Biochemist: One glutamate on a strand of the target is touched by both chains of our antibody Fv. It belongs to a hypervirulence associated TUDOR domain-containing protein from Saccharomonospora.

The target sequence is: MAEFKKGDRVRWDAGNQSSVGTVERKITSDTEAGGRSVRASEEHPQYLVRSEKSGKTAVHHPDKLHKAD

The starting Fv is: VH: EVKLDETGGGLVQPGRPMKLSCVASGFDFSKFLMNWVRQSPEKGLEWVAQISSPEYESETYYSDSVKGRFTISRDDSKSSVYLQMNNLRAEDMGIYYCTSRNVSKDYWGQGTLVTVSA VL: DVVMTQTPLSLPVSLGDQASISCRSSQSLLEGYEFSFLHWYLQKPGQSPKLLIYKASDRASGVPDRFSGSGSGTDFTLKISRVEAEDLGVYFCSQVYAVPYTFGGGTKLEIK

Predicted structure:
């Protein structure tokens, strides 16, 4: 499972579009963020990311994120 | 005891503004995201807007039907959430509930009626 | 937007009957492979909706065990094993996975 840190630049797909942004937080417990319900744990974290283009946040599983150069 | 108390509804003419307020008590308001949800006979229950907790920078979200006309805001020092509604239309008519959610908890106020009539 | 289709629209029962209400979503509500972000609410006459079931199958605090939720992904069911007078009202399902949250059209549980 890929692991990311605050400040990492990442890329993800949102529907038919690709987005680039920055990791803001590792989420390790159930919460609501980025406009959705999030299931997370220490063993199965998710990541709060902020889009460079829109400035809005989203939450993604690590397998949906890829480091960007 | 958790309470969510909506106020500010009433009769309004089309095109005019109205501001709804909701005061919360009985829980740690600053830890919760807040929503406005409305209910009408024609469209049933309809999510309107959401504002995240300060921990998540109070980010706002709007349904497409209200974007650009409505603004959700919060004042955590007063445990309050607001909905500024501009340019009201007939389709905005209904009972407006404020709701507070945190994982397994889902609180609803009693609602405030908004009537839009010429 | 995720469309929530709820059937039946009206469900007449006698007290003590079993009742079953269906909810279907136009998209999967599954978070991972373990559960779906689908909630059930009851709205009694003159009241606001109150949470009954969260995450498809978990009963909210204080909800009697005669209420059970099942299903995953796109197809969900709420069952009431023995209807009591306090159970009458309108039941709604809702996806709460992501904004915009969407609701089913409601099922009115009423006496025959």
């Amino acid at each position: 499972m890929a692991e990311f840190k605050k400040g990492d630049r990442v890329r993800w797909d949102a529907g038919n579009q690709s987005s680039v942004g920055t990791v803001e937080r590792k989420i390790t417990s159930d919460t609501e963020a980025g406009g959705r319900s999030v299931r997370a744990s220490e063993e199965h974290p998710q990541y709060l990311v902020r889009s460079e283009k829109s400035g809005k946040t989203a939450v993604h599983h690590p397998d949906k994120l890829h480091k960007a150069d | 005891e958790v309470k969510l108390d909506e106020t500010g509804g009433g009769l309004v003419q089309p095109g005019r503004p109205m501001k709804l307020s909701c005061v919360a008590s009985g829980f740690d308001f600053s830890k919760f995201l807040m929503n406005w949800v409305r209910q009408s006979p024609e469209k049933g229950l309809e999510w309107v807007a959401q504002i995240s907790s300060p921990e998540y920078e109070s980010e706002t979200y709007y349904s497409d039907s209200v974007k650009g006309r409505f603004t959700i805001s919060r004042d955590d020092s007063k445990s309050s959430v607001y909905l500024q509604m501009n340019n009201l239309r007939a389709e905005d008519m209904g009972i407006y509930y404020c709701t507070s959610r945190n994982v397994s908890k889902d609180y609803w106020g009693q609602g405030t009626l908004v009537t839009v009539s010429a | 937007d995720v469309v929530m289709t709820q059937t039946p629209l009206s469900l007449p029962v006698s007290l003590g009957d079993q009742a079953s209400i269906s909810c279907r979503s136009s998209q999967s509500l599954l978070e991972g492979y373990e559960f779906s972000f689908l909630h059930w609410y009851l709205q009694k006459p003159g009241q606001s909706p109150k949470l009954l079931i969260y995450k498809a199958s978990d009963r909210a605090s204080g909800v009697p065990d005669r209420f059970s939720g099942s299903g995953s992904g796109t197809d969900f069911t709420l069952k009431i094993s023995r209807v009591e007078a306090e159970d009458l009202g309108v039941y709604f399902c809702s996806q709460v996975y992501a904004v915009p949250y969407t609701f089913g059209g409601g099922t009115k549980l009423e006496i025959k």

Structural biologist: That is Glu32. Antibody residues carry HC or LC, for heavy or light chain, and are numbered sequentially along each; unprefixed residues are the target's. All structures and binding effects here are model predictions, so experiments might show something different.

Biochemist: With HC E55R and LC Y97L, does the Fv attach better than before?

Structural biologist: No, it is predicted to attach far less well, so we keep the starting design. HC Glu55 in CDR-H2 forms a salt bridge with Arg25, and LC Tyr97 in CDR-L3 packs against and hydrogen bonds to Arg36. The mutant has no reliable placement, so charge repulsion at Arg25 is only a guess.

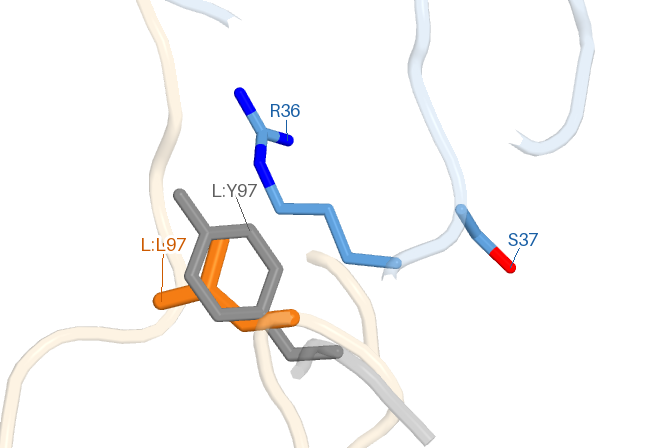
LC Y97L near Arg36 and Ser37, with the old side chain gray, the new one orange and target residues blue. Each close-up shows one of several predicted models, with close polar atoms joined by dashes; the text goes by what most predictions agree on, which may be fewer bonds.

Biochemist: Is the LC F35T, LC K55R mutant a weaker binder?

Structural biologist: No, it is predicted to be far better and becomes the current lead. In CDR-L1, LC Thr35 keeps the phenylalanine's packing against Arg39 and adds a hydrogen bond. In CDR-L2, LC Arg55 forms a salt bridge with Asp30, where lysine has no steady contact. Together these probably outweigh its closeness to positive Arg39 and LC Tyr97 letting go of Arg36.

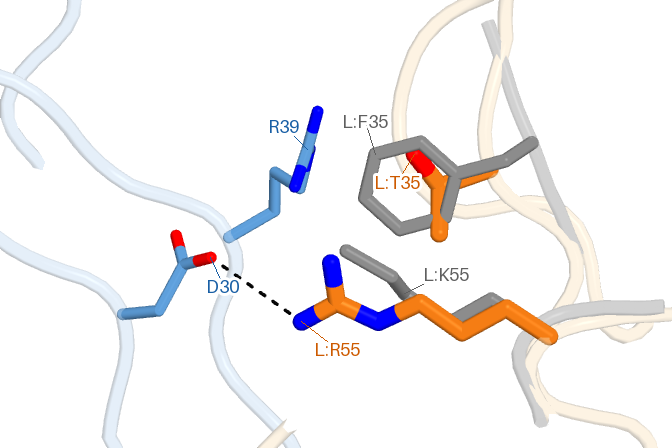
LC K55R and LC F35T with Asp30 and Arg39.

Biochemist: Would HC R101F with LC Y97L be preferred over the current lead?

Structural biologist: No, the lead is predicted to bind better. HC Arg101 in CDR-H3 forms a salt bridge with Glu32, which phenylalanine only grazes. LC Leu97 retains the backbone hydrogen bond with Ser37, so the lost charge pair is the more visible suspect.

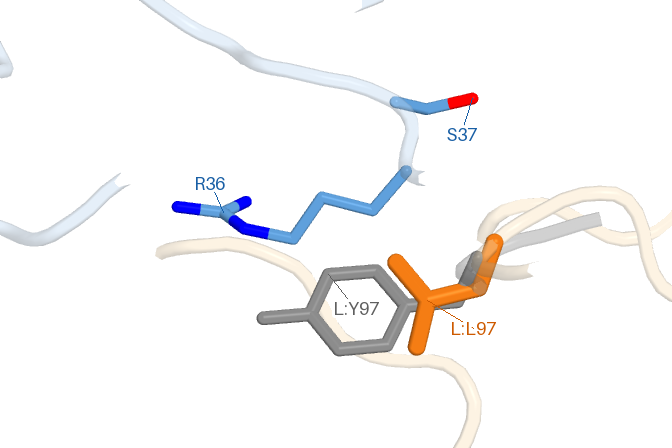
LC Y97L beside Arg36 and Ser37.

Biochemist: Do HC L33V and HC E57L improve attachment?

Structural biologist: Yes, in the prediction, and both enter the current lead. HC Val33 in CDR-H1 rests against Glu32 as leucine does. HC Glu57 in CDR-H2 pairs with Arg50 but sits near negative Glu24; leucine instead packs against Glu24 and Leu48, while HC Tyr56 gains Ile27 and Thr31. Nonpolar packing may suit this patch better than a conflicted charge.

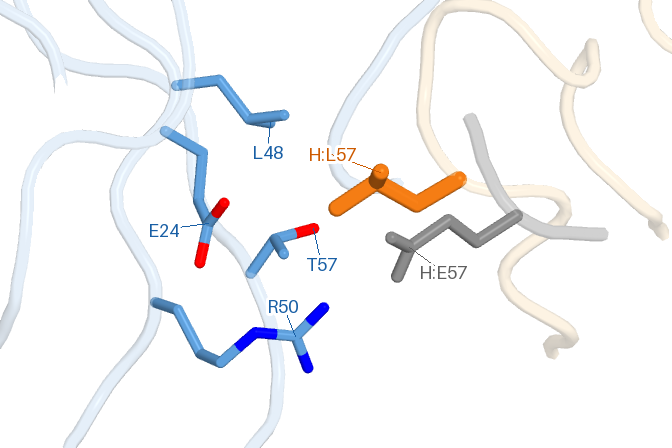
HC E57L among Glu24, Leu48, Arg50 and Thr57.

Biochemist: Take HC Q50H, HC S53R, LC E31D and LC G32S together. Is binding worse?

Structural biologist: No, it is predicted to be better, and all four join the current lead. HC His50 packs against Glu32, which glutamine only brushes, and LC Tyr33 gains packing on Arg39. HC Arg53 skims Ser29 and Thr31, while LC Ser32 makes no steady contact. The shorter LC Asp31 gives up glutamate's bonds to Arg36 and Gln46, and HC Glu55 loses its Arg25 salt bridge. Better packing may compensate, but no single mutation can take the credit.

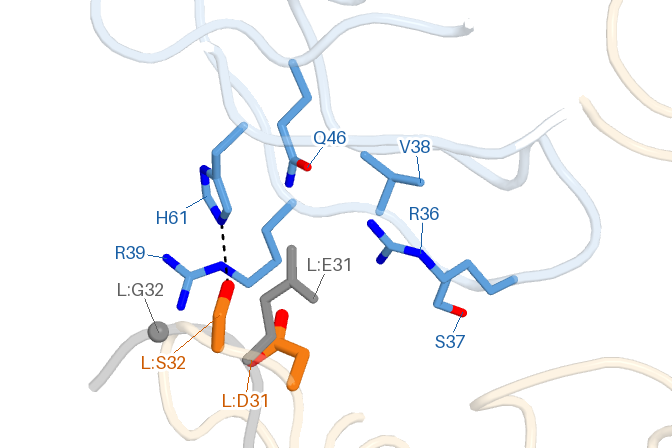
LC E31D and LC G32S near Arg36, Arg39, Gln46 and His61.

Biochemist: Would you favor LC Y33V with LC R55E over the current lead?

Structural biologist: No, the lead is predicted to bind far better. Its LC Tyr33 lies against Arg39 and hydrogen bonds to His61, and its LC Arg55 pairs with Asp30. The mutant has no trustworthy pose, though valine plausibly falls short and glutamate would repel Asp30.

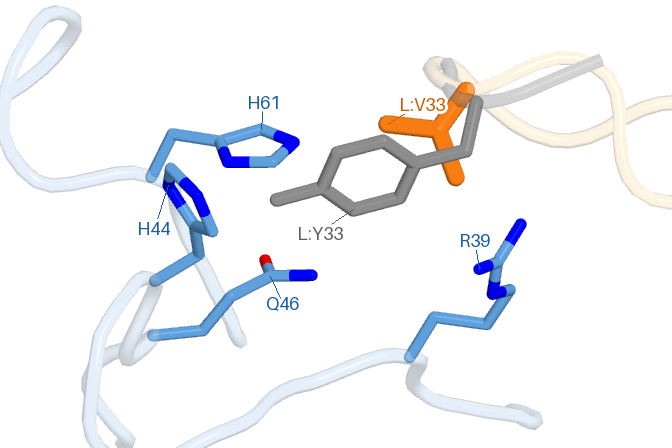
LC Y33V laid onto the earlier design's pose, with Arg39, His44, Gln46 and His61.

Biochemist: After HC V33S and LC Y33R, is attachment tighter?

Structural biologist: No, it is predicted to be far weaker. HC Ser33 adds a hydrogen bond to Glu32, and LC Arg33 trades His61 for His44 while still touching Arg39. Those contacts hardly explain the drop, although another positive charge beside Arg39 may be costly.

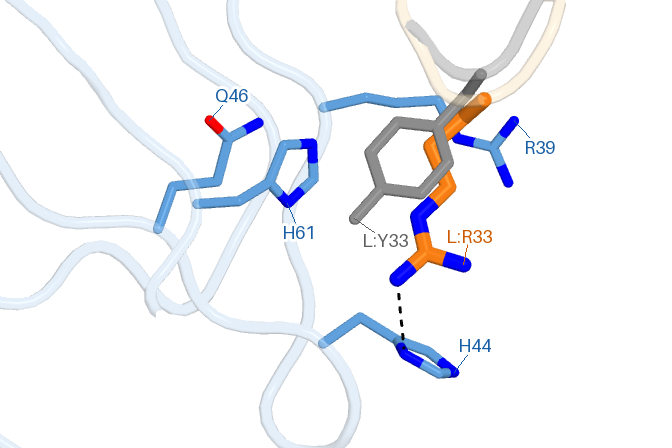
LC Y33R with Arg39, His44, Gln46 and His61.

Biochemist: Is the mutant with HC H50T, HC Y56L, LC D31Y and LC T35I worse than the current lead?

Structural biologist: Yes, far worse by prediction. HC Thr50 loses Glu32, HC Leu56 misses the Ile27 that tyrosine reaches, and LC Ile35 cannot hydrogen bond to Arg39. LC Tyr31 gains bonds to Gln46 and the Arg39 backbone, but LC Tyr33 loses its contacts, perhaps crowded out.

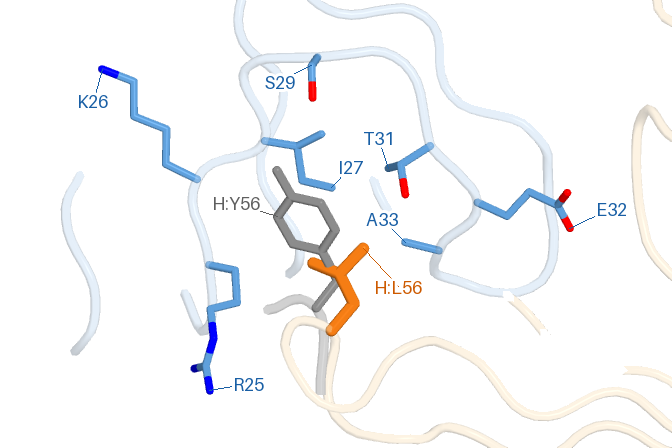
HC Y56L beside the stretch from Arg25 to Ala33.

Biochemist: Would LC D31E with LC Y97S be the preferred binder?

Structural biologist: No, the current lead is expected to bind far better. LC Glu31 restores the Arg36 salt bridge and LC Ser97 keeps the backbone bond with Ser37, so the direct contacts don't explain it. Elsewhere, LC Tyr33 loses His61 and HC Leu57 loses Arg25, suggesting a shifted fit.

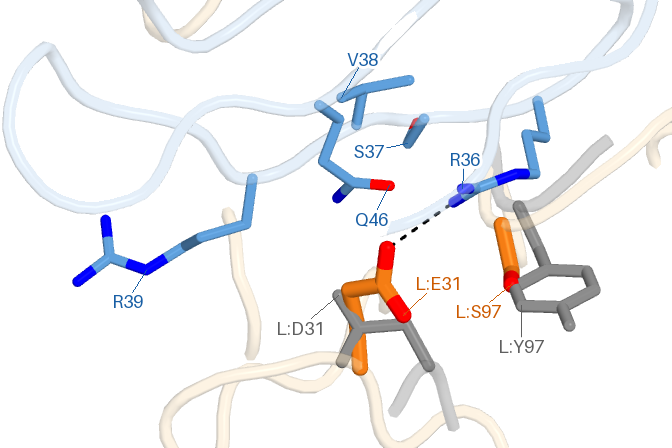
LC D31E and LC Y97S near Arg36, Ser37, Arg39 and Gln46.

Biochemist: Do HC H50Q and HC L57D make the Fv attach better?

Structural biologist: No, it is modelled as attaching less well. HC Gln50 only brushes Glu32 again. HC Asp57 exchanges leucine's packing on Glu24, Arg25 and Leu48 for a salt bridge with Arg50, and nearby Glu24 probably offsets that gain.

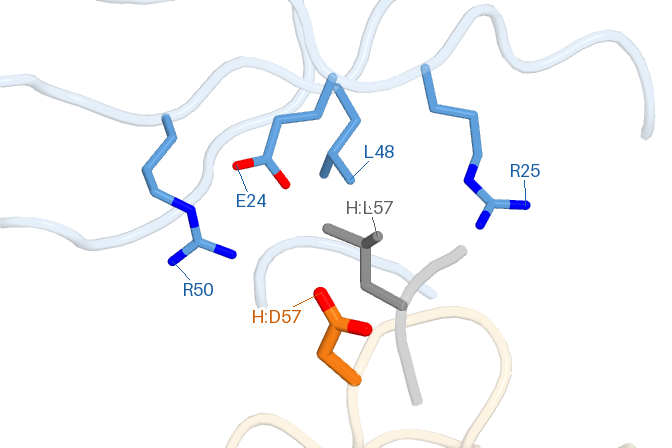
HC L57D among Glu24, Arg25, Leu48 and Arg50.

Biochemist: With HC E55P and HC V103S, is binding worse?

Structural biologist: Yes, it is predicted to be far worse. HC Pro55 touches Arg25 but loses glutamate's backbone hydrogen bond to it, and HC Leu57 loses its packing. HC Ser103 in CDR-H3 still meets Asp30, as valine does. Proline restricts the backbone, so it may distort CDR-H2.

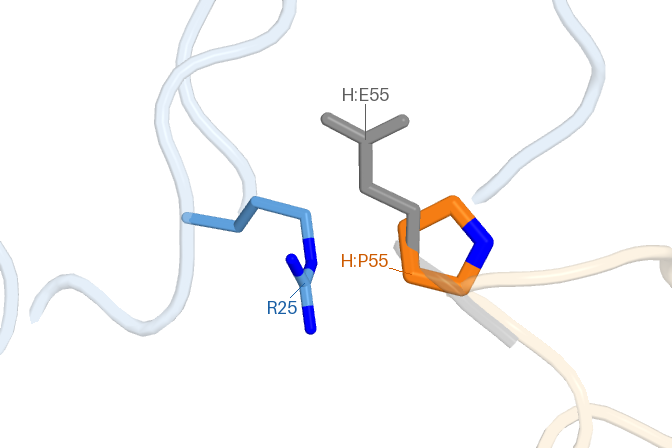
HC E55P next to Arg25.

Biochemist: Would LC Y33F with LC F37W be preferred?

Structural biologist: No, neither is predicted to bind better, so the current lead stays. LC Phe33 loses the His61 hydrogen bond but packs against Arg39 and Gln46. LC Trp37 covers Ser37 and Arg39 as phenylalanine does. The rings seem to matter more than the hydroxyl, unless the two mutations offset each other.

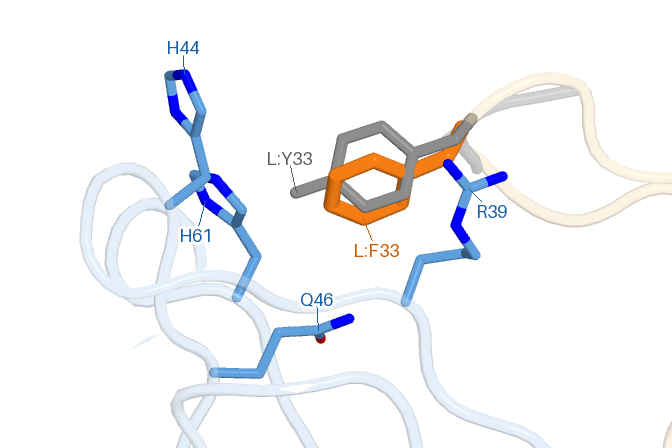
LC Y33F with Arg39, His44, Gln46 and His61.

Biochemist: Does attachment improve with HC L57W and HC R101L?

Structural biologist: No, the prediction is far weaker attachment. HC Leu101 loses the Glu32 salt bridge, and HC His50 slips off that residue too. HC Trp57 spreads onto Arg50 and Thr57 but leaves Arg25, while HC Tyr56 loses Ile27 and Thr31. Bulk and lost charge may both contribute.

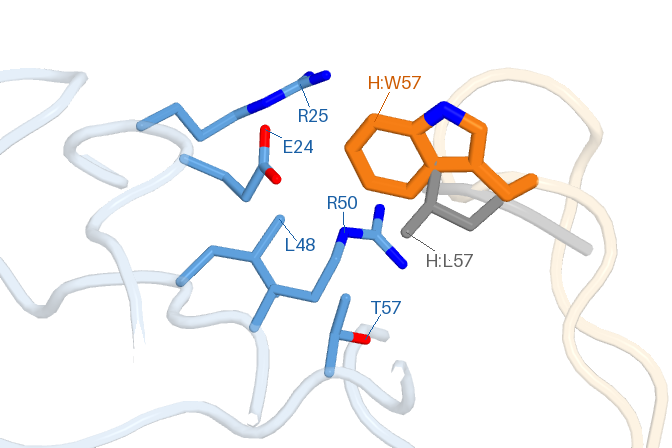
HC L57W, with the old binder laid onto the new pose, near Glu24, Arg25, Leu48, Arg50 and Thr57.

Biochemist: Is the HC L57P, LC Y97K mutant a poorer binder?

Structural biologist: Yes, far poorer in the prediction. HC Pro57 only grazes Glu24 and Arg50, abandoning leucine's packing. LC Lys97 keeps the backbone bond with Ser37, though its charge may be unwelcome around Arg36.

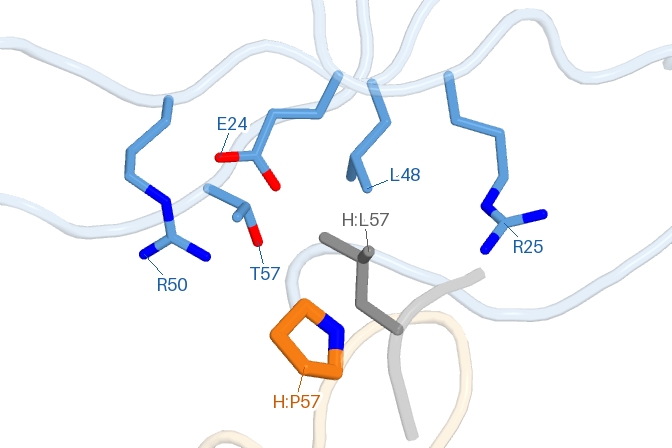
HC L57P among Glu24, Arg25, Leu48, Arg50 and Thr57.

Biochemist: Would LC S32T, LC T35S, LC F37N and LC Y101F together be favored?

Structural biologist: No, the current lead is predicted to bind better. LC Ser35 keeps the hydrogen bond to Arg39 without threonine's packing, and LC Asn37 gives up the ring's cover of Ser37 and Arg39. LC Phe101 lacks the hydroxyl that bonds to Glu32, and LC Thr32 merely brushes Gln46. The losses probably add up.

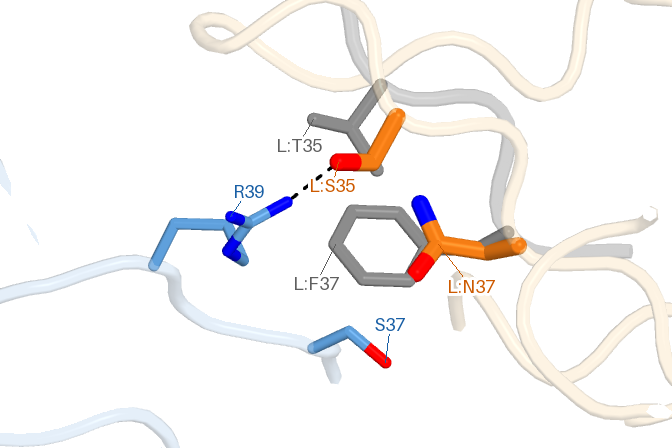
LC T35S and LC F37N with Ser37 and Arg39.

Biochemist: After HC V103I and LC Y101W, does it attach better?

Structural biologist: No, it is expected to attach less well. HC Ile103 meets Asp30 as valine does. LC Trp101 in CDR-L3 packs against Glu32 and Arg36 but loses tyrosine's hydrogen bond, and HC His50 leaves Glu32. That carboxylate seems to prefer a well-placed donor to a larger ring.

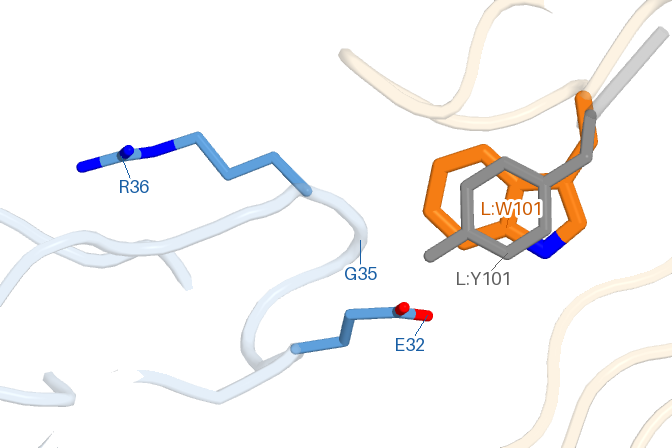
LC Y101W beside Glu32, Gly35 and Arg36.

Biochemist: With HC L57E, HC K105H, LC T35F and LC R55K, is binding worse?

Structural biologist: Yes, far worse by prediction. Three mutations restore starting residues: HC Glu57 regains Arg50 but faces Glu24, LC Phe35 loses the Arg39 hydrogen bond, and LC Lys55 scarcely reaches Asp30. Neither residue at HC position 105 makes steady contact, so the reversions are the likelier cause.

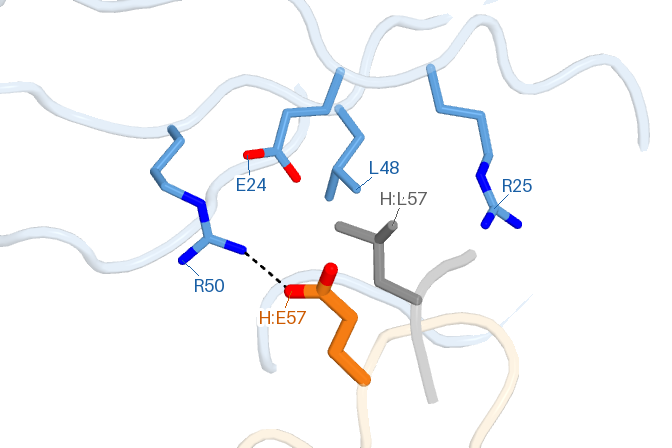
HC L57E among Glu24, Arg25, Leu48 and Arg50.

Biochemist: Which design comes out best overall?

Structural biologist: The current lead, with HC L33V, HC Q50H, HC S53R, HC E57L, LC E31D, LC G32S, LC F35T and LC K55R. It is predicted to bind far better than the start, with a confidently modelled interface.

Its sequence is: VH: EVKLDETGGGLVQPGRPMKLSCVASGFDFSKFVMNWVRQSPEKGLEWVAHISRPEYLSETYYSDSVKGRFTISRDDSKSSVYLQMNNLRAEDMGIYYCTSRNVSKDYWGQGTLVTVSA VL: DVVMTQTPLSLPVSLGDQASISCRSSQSLLDSYETSFLHWYLQKPGQSPKLLIYRASDRASGVPDRFSGSGSGTDFTLKISRVEAEDLGVYFCSQVYAVPYTFGGGTKLEIK

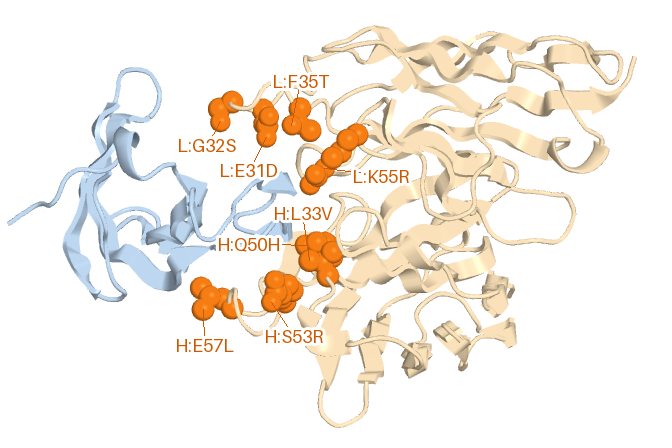
The whole final complex, with the target pale blue, the binder pale orange and side chains that differ from the start as orange spheres.

Biochemist: What does this target want from a binder?

Structural biologist: Every mutant combines changes, so individual preferences are inferences. Around Glu32, the predictions favor a positive charge from HC Arg101, a hydroxyl from LC Tyr101, and packing from HC His50 and HC Val33. Asp30 suits the long reach of LC Arg55. Arg39 suits a small hydrogen-bonding residue, LC Thr35, with aromatic rings at LC positions 33 and 37.

At the patch of Glu24, Arg25 and Leu48, they favor medium-sized, nonpolar HC Leu57, with HC Tyr56 reaching Ile27 and Thr31. Backbone hydrogen bonds from CDR-L3 hold Gly35 and Ser37, and LC Tyr97 is best kept, since every mutant replacing it fares worse, though the contacts don't fully explain why.

They disfavor acids or tryptophan at HC position 57, proline at HC positions 55 and 57, and nonpolar replacements for HC Arg101. A new salt bridge is no guarantee of better predicted binding, especially when it sits beside a like charge or costs packing.